Substitutions in a minibinder against a SnoaL-like domain-containing protein

The target was a bacterial SnoaL-like domain-containing protein.

Target sequence: MSNNMQTVRESYEAFHRRDLPGVLAALAPDVRWTHPDGMSPYGLGGTKRGHDEVIAFIRHVPTHIAEMRLEPDEFIESGERIVVLGTRRVTAATGRSATLKFVHVWRFENGRAVTFEDHFDTAEMIKLFAA

Starting binder sequence: MKLEEILKKLEEVIGVKAEEWEWAKEGDKYRFKKGDKEVFFYFPPSKRSLFISTPNSEPKKFTDVDELLEYVKKII

Co-folded model of the target and the binder:
Amino acid sequence: MSNNMQTVRESYEAFHRRDLPGVLAALAPDVRWTHPDGMSPYGLGGTKRGHDEVIAFIRHVPTHIAEMRLEPDEFIESGERIVVLGTRRVTAATGRSATLKFVHVWRFENGRAVTFEDHFDTAEMIKLFAA
Amino acid sequence: MKLEEILKKLEEVIGVKAEEWEWAKEGDKYRFKKGDKEVFFYFPPSKRSLFISTPNSEPKKFTDVDELLEYVKKII
């Protein structure tokens, strides 16, 4: 297992423990952390730059999502990139739940992620938020 | 500027008391609820950034308390 792959796996473990310092440890100080623009009407889209903005994003998530459990399935490493395919169980603040697919794209420089992208079907996600 | 001073200024602008708002068991996020409106303030451990959000807006970053307060006046 490469050092970058170990870092990615440890980041998912930190996320599940709600260990924000552990999640940030994977990220370069100037990381670009991106979620789909389709989530912007809910304050959960766009690109965050640097650790402070990433933390602010993570702490905004509970406004709409009561619980999220990531189940990474496949890890594909190619050069400085790691692509993670999986599913996640999402329970919205409304109480609705679904299992949704995700793709995460990590790009590394000097042992830390300089970009992170979360790709998923936003139409399916936002159905959970409807009153 | 210190957390307590920022919170006091926000309480004056919004007109309600700050409530601690925790997700990761850190006491640096606060909710201000005035009727149907909610405003969240987050002060990260770095103490270099200030964040304001509403439920349906992305956290907006500030480095100046006065600019943050002027923004809050506009959205309440």

All structures and outcomes here were computed predictions, and none was measured in an experiment.

Step 1 introduced W23F/S53F/T54R into the starting design, the first baseline. Binder loop residue Trp23 had rested against target Ile58 and Pro62, while binder Ser53 and Thr54 grazed target His60. With these substitutions, predicted affinity fell sharply. No reliable bound arrangement emerged, so the smaller ring at position 23 could not be separated from the added bulk near His60 as a possible cause.

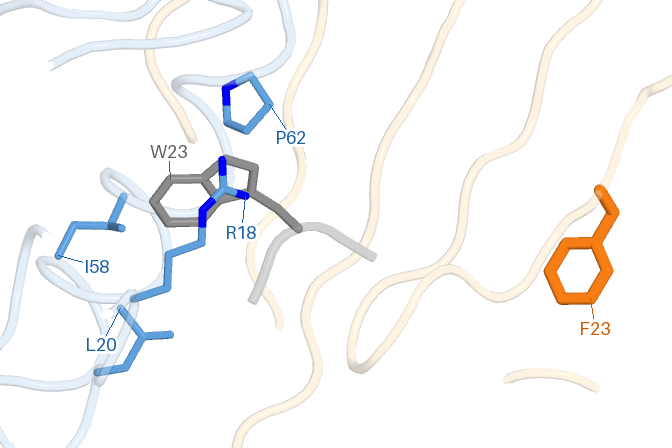
W23F overlaid on the baseline pose near target Ile58 and Pro62, with the old side chain gray, the new one orange and target residues blue. Throughout, dashed lines are the polar contacts of just the one model drawn; only those that persist from model to model count as bonds in the text.

Step 2 tested Y42F/S57T/E58G. Binder strand residue Tyr42 had contacted target Ile55, Ala56 and Arg59. In a binder loop, the Ser57 backbone hydrogen-bonded to target His60, and Glu58 engaged target Ser40, Gly43, Gly45 and Lys48. The variant was predicted to outperform the baseline and replaced it. Phe42 kept the same packing, suggesting that the hydroxyl was dispensable. Thr57 and Gly58 made only light contacts, and binder Glu26 lost a hydrogen bond to target Arg59. Binder Asn56 traded its bond to target His64 for a backbone bond to target Gly43. Glycine may have let the loop settle, but the contacts alone did not explain the gain.

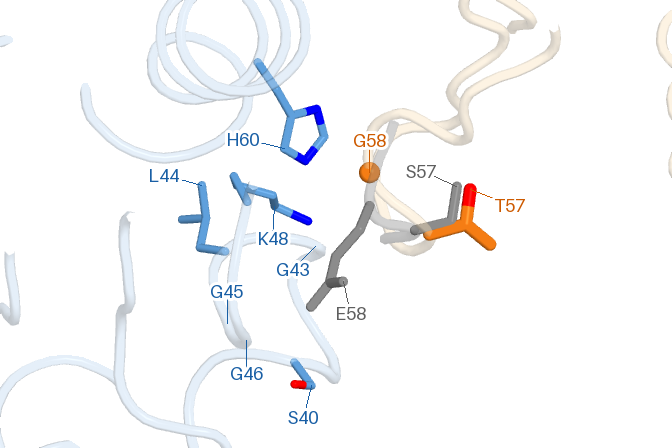
S57T/E58G near target Ser40, Gly43, Lys48 and His60.

Step 3 made A24E/S49H/N56L in the binder's loops. Ala24 had brushed target Arg59, Ser49 had hydrogen-bonded to target Asp52, and Asn56 had bonded to the backbone of target Gly43. The variant was expected to bind far more weakly than the baseline and could not be placed with confidence. Histidine may have been too large to reproduce serine's close approach to the carboxylate.

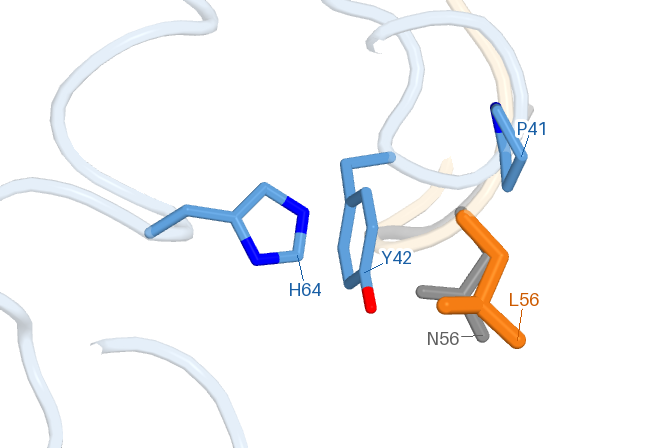
N56L overlaid on the baseline pose near target Pro41, Tyr42 and His64.

Step 4, S49N/K61Q, replaced the same serine along with binder strand residue Lys61, which had formed a salt bridge with target Glu53. Carrying both, the binder was severely impaired in predicted binding, and its position was uncertain. Amides can donate hydrogen bonds, but glutamine lacks lysine's charge and asparagine is longer than serine, so both acidic contacts may have suffered.

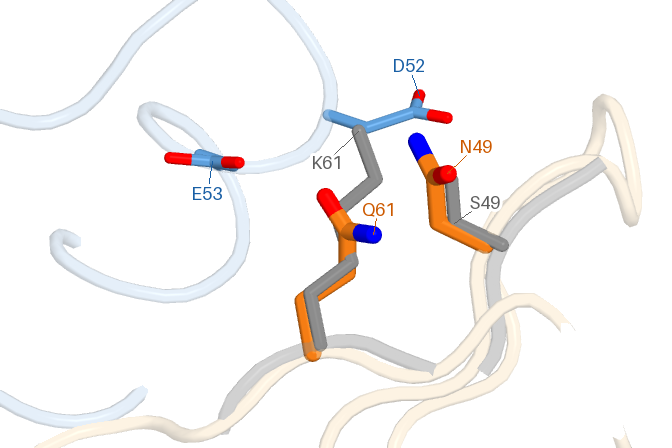
S49N/K61Q overlaid on the baseline pose near target Asp52 and Glu53.

Step 5 introduced A24D/G27A/F42I. In the binder, Ala24 had lightly touched target Arg59, Gly27 had no steady partner, and Phe42 lay against target Ile55, Ala56 and Arg59. Predicted affinity rose, and the variant became the baseline. Asp24 formed a salt bridge with Arg59, a plausible but unisolated source of the gain, while Ala27 made no steady contact. Ile42 retained Ala56 and Arg59, leaving Ile55 to binder Pro44, and binder Pro55 lost its backbone bond to target His60.

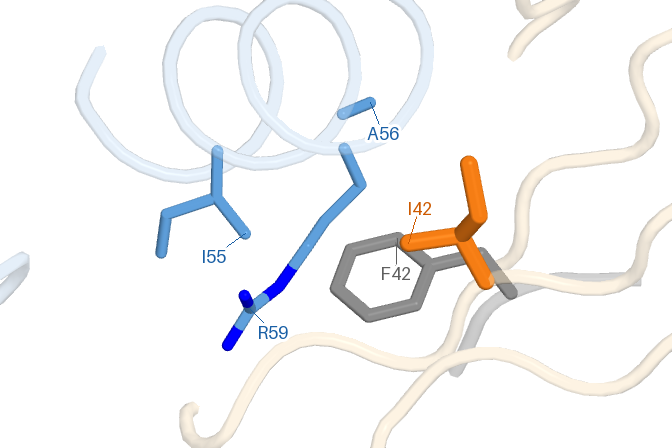
F42I near target Ile55, Ala56 and Arg59.

Step 6 tested D24L/P44I/G58K in the binder's loops. Asp24 had paired with target Arg59, Pro44 had lain against target Asp52 and Ile55, and Gly58 had skimmed target Gly43 and His60. The baseline remained by far the better predicted binder. The variant gave no dependable complex, perhaps because it lost a charge pair together with the backbone shapes that proline and glycine favor.

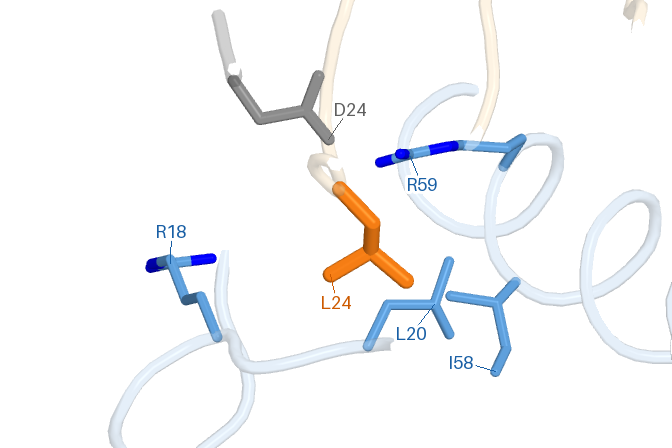
D24L overlaid on the baseline pose near target Leu20, Ile58 and Arg59.

Step 7 made D28I/S53L/P55N. On the binder's strands, Asp28 had formed a salt bridge with target Arg59 and Ser53 had grazed target His60. Binder loop residue Pro55 had contacted target Thr63 and bonded through its backbone to target His64. Much weaker binding was predicted, with no trustworthy placement. Lost charge, crowding and a loosened loop were all possible causes.

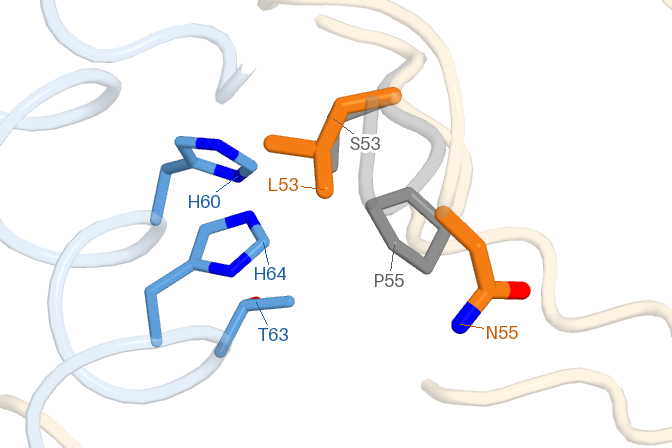
S53L/P55N overlaid on the baseline pose near target His60, Thr63 and His64.

Step 8 examined I42L/S46K/N56V. Binder Ile42 had contacted target Ala56 and Arg59, binder loop residue Ser46 had hydrogen-bonded to target Asp52, and binder Asn56 by then only brushed target residues 40 to 43 and His64. With these substitutions, the binder was greatly impaired in modelled binding, and its contacts were unresolved. Although lysine complements aspartate in charge, its length may have suited this site poorly.

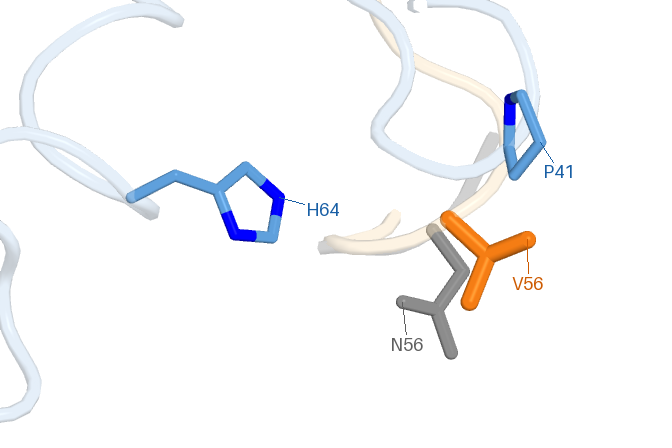
N56V near target Pro41 and His64.

Step 9 introduced D24N/F51A/G58Q. Binder strand residue Phe51 had covered target Asp52, Glu53 and Ala56, binder Asp24 had paired with target Arg59, and binder Gly58 had made only glancing contacts. Computed affinity fell steeply, and no reliable complex resulted. Removing the ring probably left a gap against the target helix, although the neutralized aspartate or the lost glycine could also have mattered.

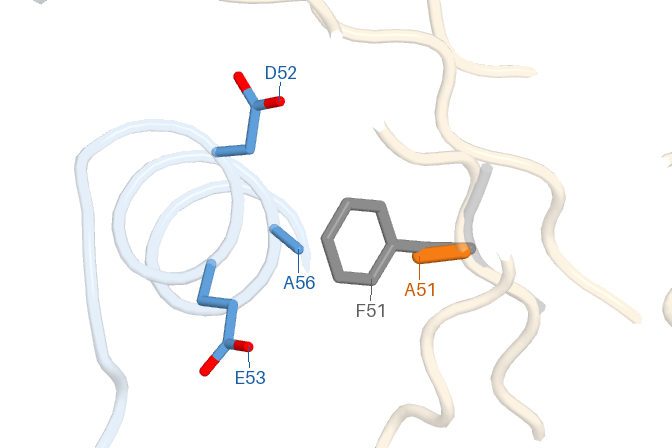
F51A overlaid on the baseline pose near target Asp52, Glu53 and Ala56.

Step 10, S53F/T57Y, placed aromatic rings where binder Ser53 and Thr57 had lightly touched target His60 and Gly43, respectively. The baseline was predicted to bind far better. Phe53 reached target Arg59, Tyr57 found no steady partner, and the binder shifted. Its Pro55 lost target Thr63 and His64, and its Lys61 no longer packed against target Glu53, suggesting that the added bulk had displaced useful contacts.

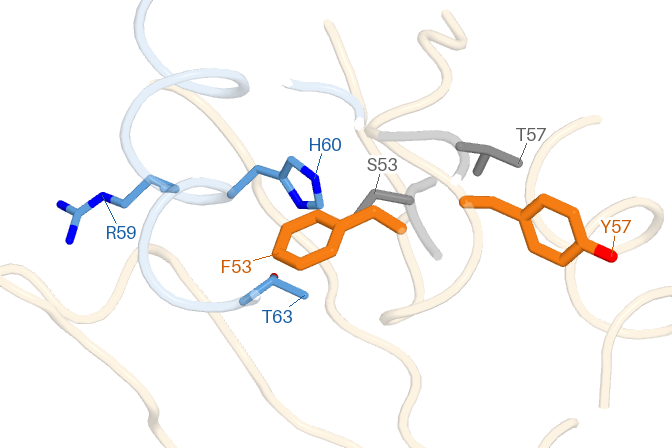
S53F/T57Y near target Arg59, His60 and Thr63.

Step 11 tested D28A/P59Y. Binder Asp28 had paired with target Arg59, and binder loop residue Pro59 had sat against target Ala56 and His60. The variant was expected to bind much more weakly and had no well-defined position. Tyrosine may not have fitted the space occupied by the compact proline, though the salt bridge was removed at the same time.

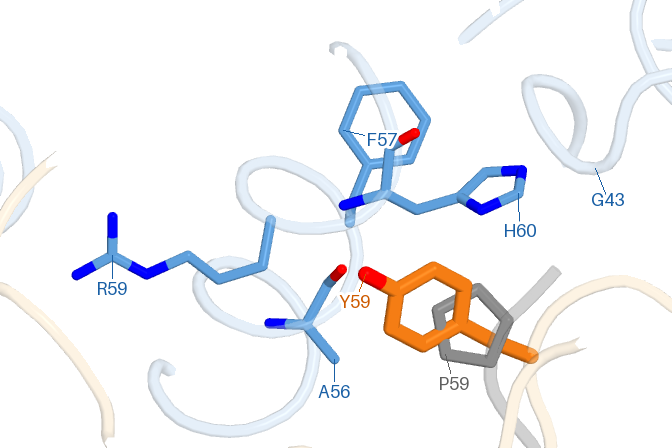
P59Y overlaid on the baseline pose near target Ala56, Phe57 and His60.

Step 12 made E22Q/D28W/S49Y. Binder Glu22 had no steady contact, whereas binder Asp28 and Ser49 had engaged target Arg59 and Asp52, respectively. Carrying these substitutions, the binder was heavily impaired in predicted binding, and no contacts could be assigned. Three different replacements of Ser49 had now accompanied large losses, consistent with a need for a small hydroxyl, although none was tested alone.

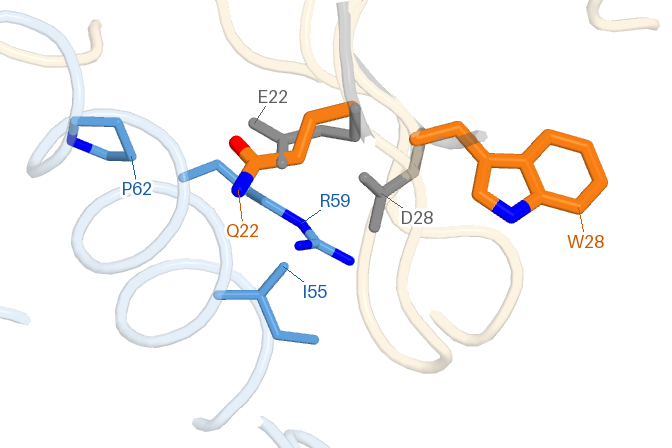
E22Q/D28W overlaid on the baseline pose near target Ile55, Arg59 and Pro62.

Step 13 introduced D28F/K29R/K61I on the binder's strands. Asp28 and Lys61 had formed salt bridges with target Arg59 and Glu53, and binder Lys29 had lain along Arg59 and bonded to its backbone. Predicted affinity fell. Arg29 preserved the lysine's contacts and added a hydrogen bond to target Thr63, but Phe28 had no steady partner and Ile61 scarcely reached Glu53. The new bond apparently did not offset the lost charge pairs.

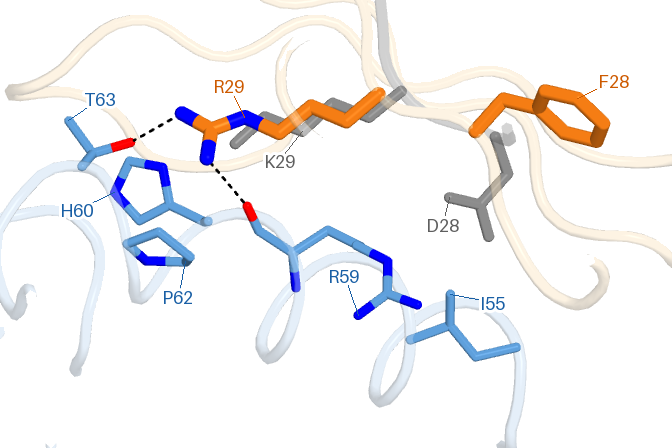
D28F/K29R near target Arg59, Pro62 and Thr63.

Step 14 tested D24Y/G58Q, replacing the binder aspartate paired with target Arg59 and the glycine that skimmed target Gly43 and His60. The baseline stayed well ahead, with far stronger predicted binding. Tyr24 contacted target Arg18, Asp19, Leu20 and Ile58, Gln58 hydrogen-bonded to target Gly45 and Lys48, and binder Trp23 gained target Phe15, Val61 and Ala66. These additions did not explain the loss, which may have reflected the missing salt bridge or glycine.

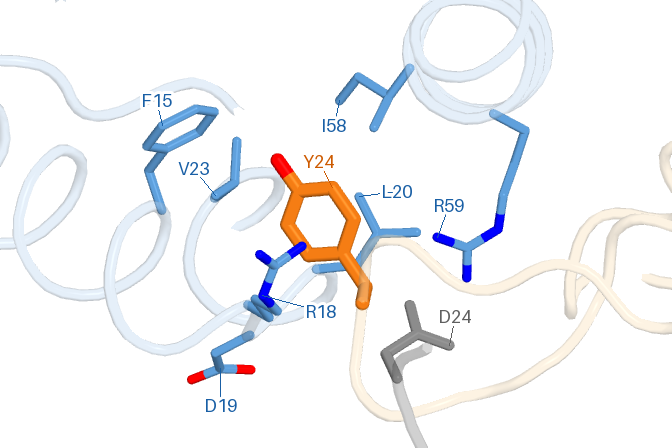
D24Y near target Arg18, Asp19, Leu20 and Ile58, with the old binder overlaid on the new pose.

Step 15 made E22D/P44S/N56K in the binder's loops. Glu22 had lacked a steady partner, Pro44 had contacted target Asp52 and Ile55, and Asn56 had lain loosely beside target residues 40 to 43 and His64. Far weaker binding was expected, and the bound geometry was uncertain. Serine may have relaxed the loop that presented binder Ser46 and Ser49 to target Asp52.

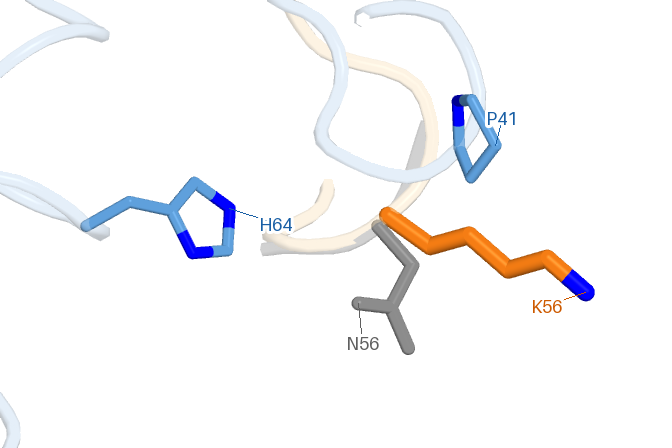
N56K near target Pro41 and His64.

Step 16 examined I42Y/K47G/G58P. In the binder, Ile42 had rested on target Ala56 and Arg59, Lys47 had no steady contact, and Gly58 had only faint ones. The resulting binder was severely impaired in computed binding and could not be positioned reliably. Since the starting design had accommodated tyrosine at position 42, the altered flexibility of the two loops was a plausible cause.

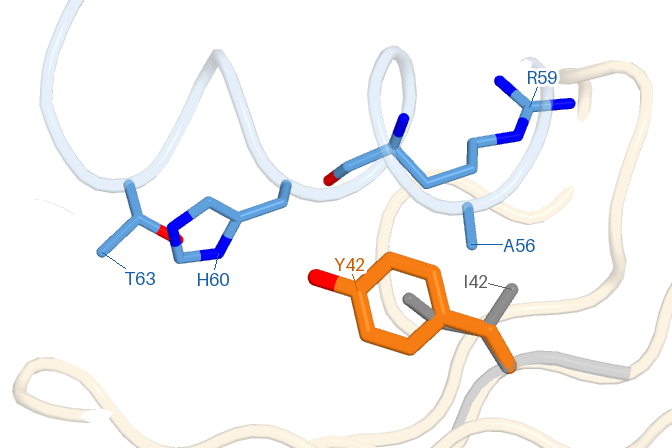
I42Y overlaid on the baseline pose near target Ala56, Arg59 and His60.

Step 17, S46Y/K61H, changed the binder serine bonded to target Asp52 and the lysine paired with target Glu53. With both introduced, predicted affinity dropped sharply, leaving no credible bound structure. Tyrosine holds its hydroxyl much farther from the backbone, and histidine is short and mostly uncharged, so probably neither could reproduce the original interaction.

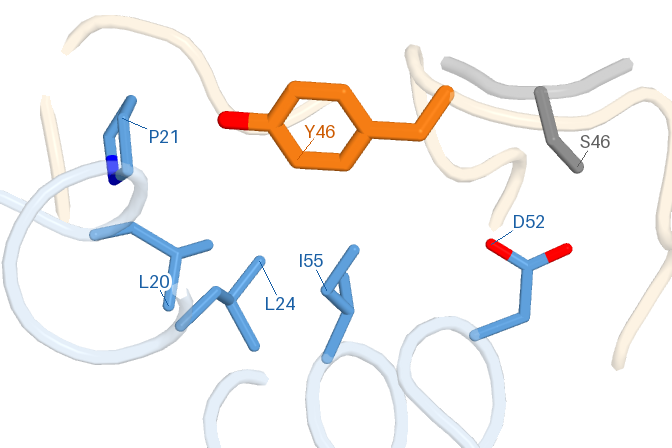
S46Y near target Leu24, Asp52 and Ile55.

Step 18 tested E26Y/K29H. Binder loop residue Glu26 had only grazed target Arg59, while binder Lys29 had lain along that arginine and bonded to its backbone. The variant was predicted to outperform the baseline and was carried forward. Tyr26 settled against target Leu20, Pro21, Leu24 and Ile55. His29 kept the packing on Arg59 without the hydrogen bond, binder Ala27 gained a backbone bond to Arg59, and binder Asp28 lost its salt bridge. Covering a hydrophobic patch with an aromatic ring was the likeliest benefit, although neither substitution was tested alone.

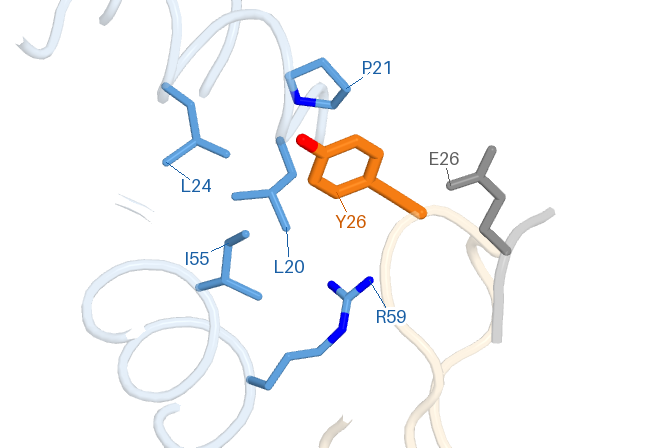
E26Y near target Leu20, Pro21, Leu24 and Ile55.

Step 19 made F40N/G58H/P59F. In the binder, strand residue Phe40 had no steady target contact, Gly58 had brushed target Gly43 and His60, and Pro59 had rested on target Ala56 and His60. The variant was expected to bind far more weakly. His58 nevertheless engaged target Ser40, Gly45 and Lys48, Phe59 contacted target Lys48, Glu53, Ala56 and Phe57, and binder Trp23 reached target Arg18. The contacts did not account for the result. Replacing the glycine and proline may have strained their loop, or Asn40 may have weakened the binder's fold.

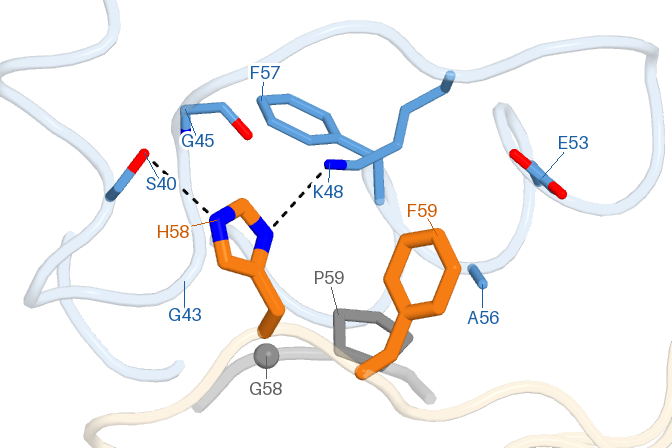
G58H/P59F near target Ser40, Lys48, Glu53 and Phe57.

The best design overall came from step 18 and carried A24D/E26Y/G27A/K29H/Y42I/S57T/E58G. It was predicted to bind far better than the starting design, and its interface was modelled with confidence.

Final binder sequence: MKLEEILKKLEEVIGVKAEEWEWDKYADHYRFKKGDKEVFFIFPPSKRSLFISTPNTGPKKFTDVDELLEYVKKII

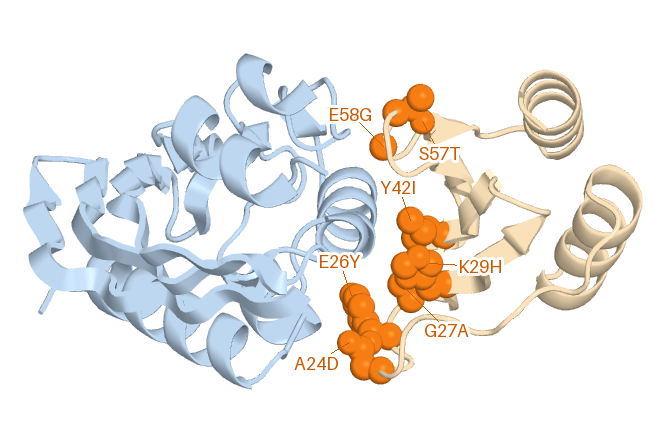
The final complex, with the target pale blue, the binder pale orange and side chains that differ from the start shown as orange spheres.

The predictions favored a binder that followed the helical target surface from Asp52 to His64 and complemented its charges. On the binder, this meant small hydroxyl side chains at positions 46 and 49 for target Asp52, lysine at 61 for target Glu53, and aspartate at 24 for target Arg59, which binder Glu22, His29 and the Ala27 backbone also contacted. Binder Ile42 and Phe51 supplied nonpolar packing around target Ala56, and an aromatic ring at binder position 26 covered target Leu20, Pro21, Leu24 and Ile55. Binder prolines 44, 55 and 59 provided compact contacts and, with Gly58, probably set the loop shapes.

The predictions disfavored enlarging binder Ser46, Ser49 or Ser53, removing the charges of binder Asp24 or Lys61, truncating Phe51, and replacing those prolines or Gly58, even when new contacts appeared. Because every step combined substitutions, these preferences for individual positions remained inferences.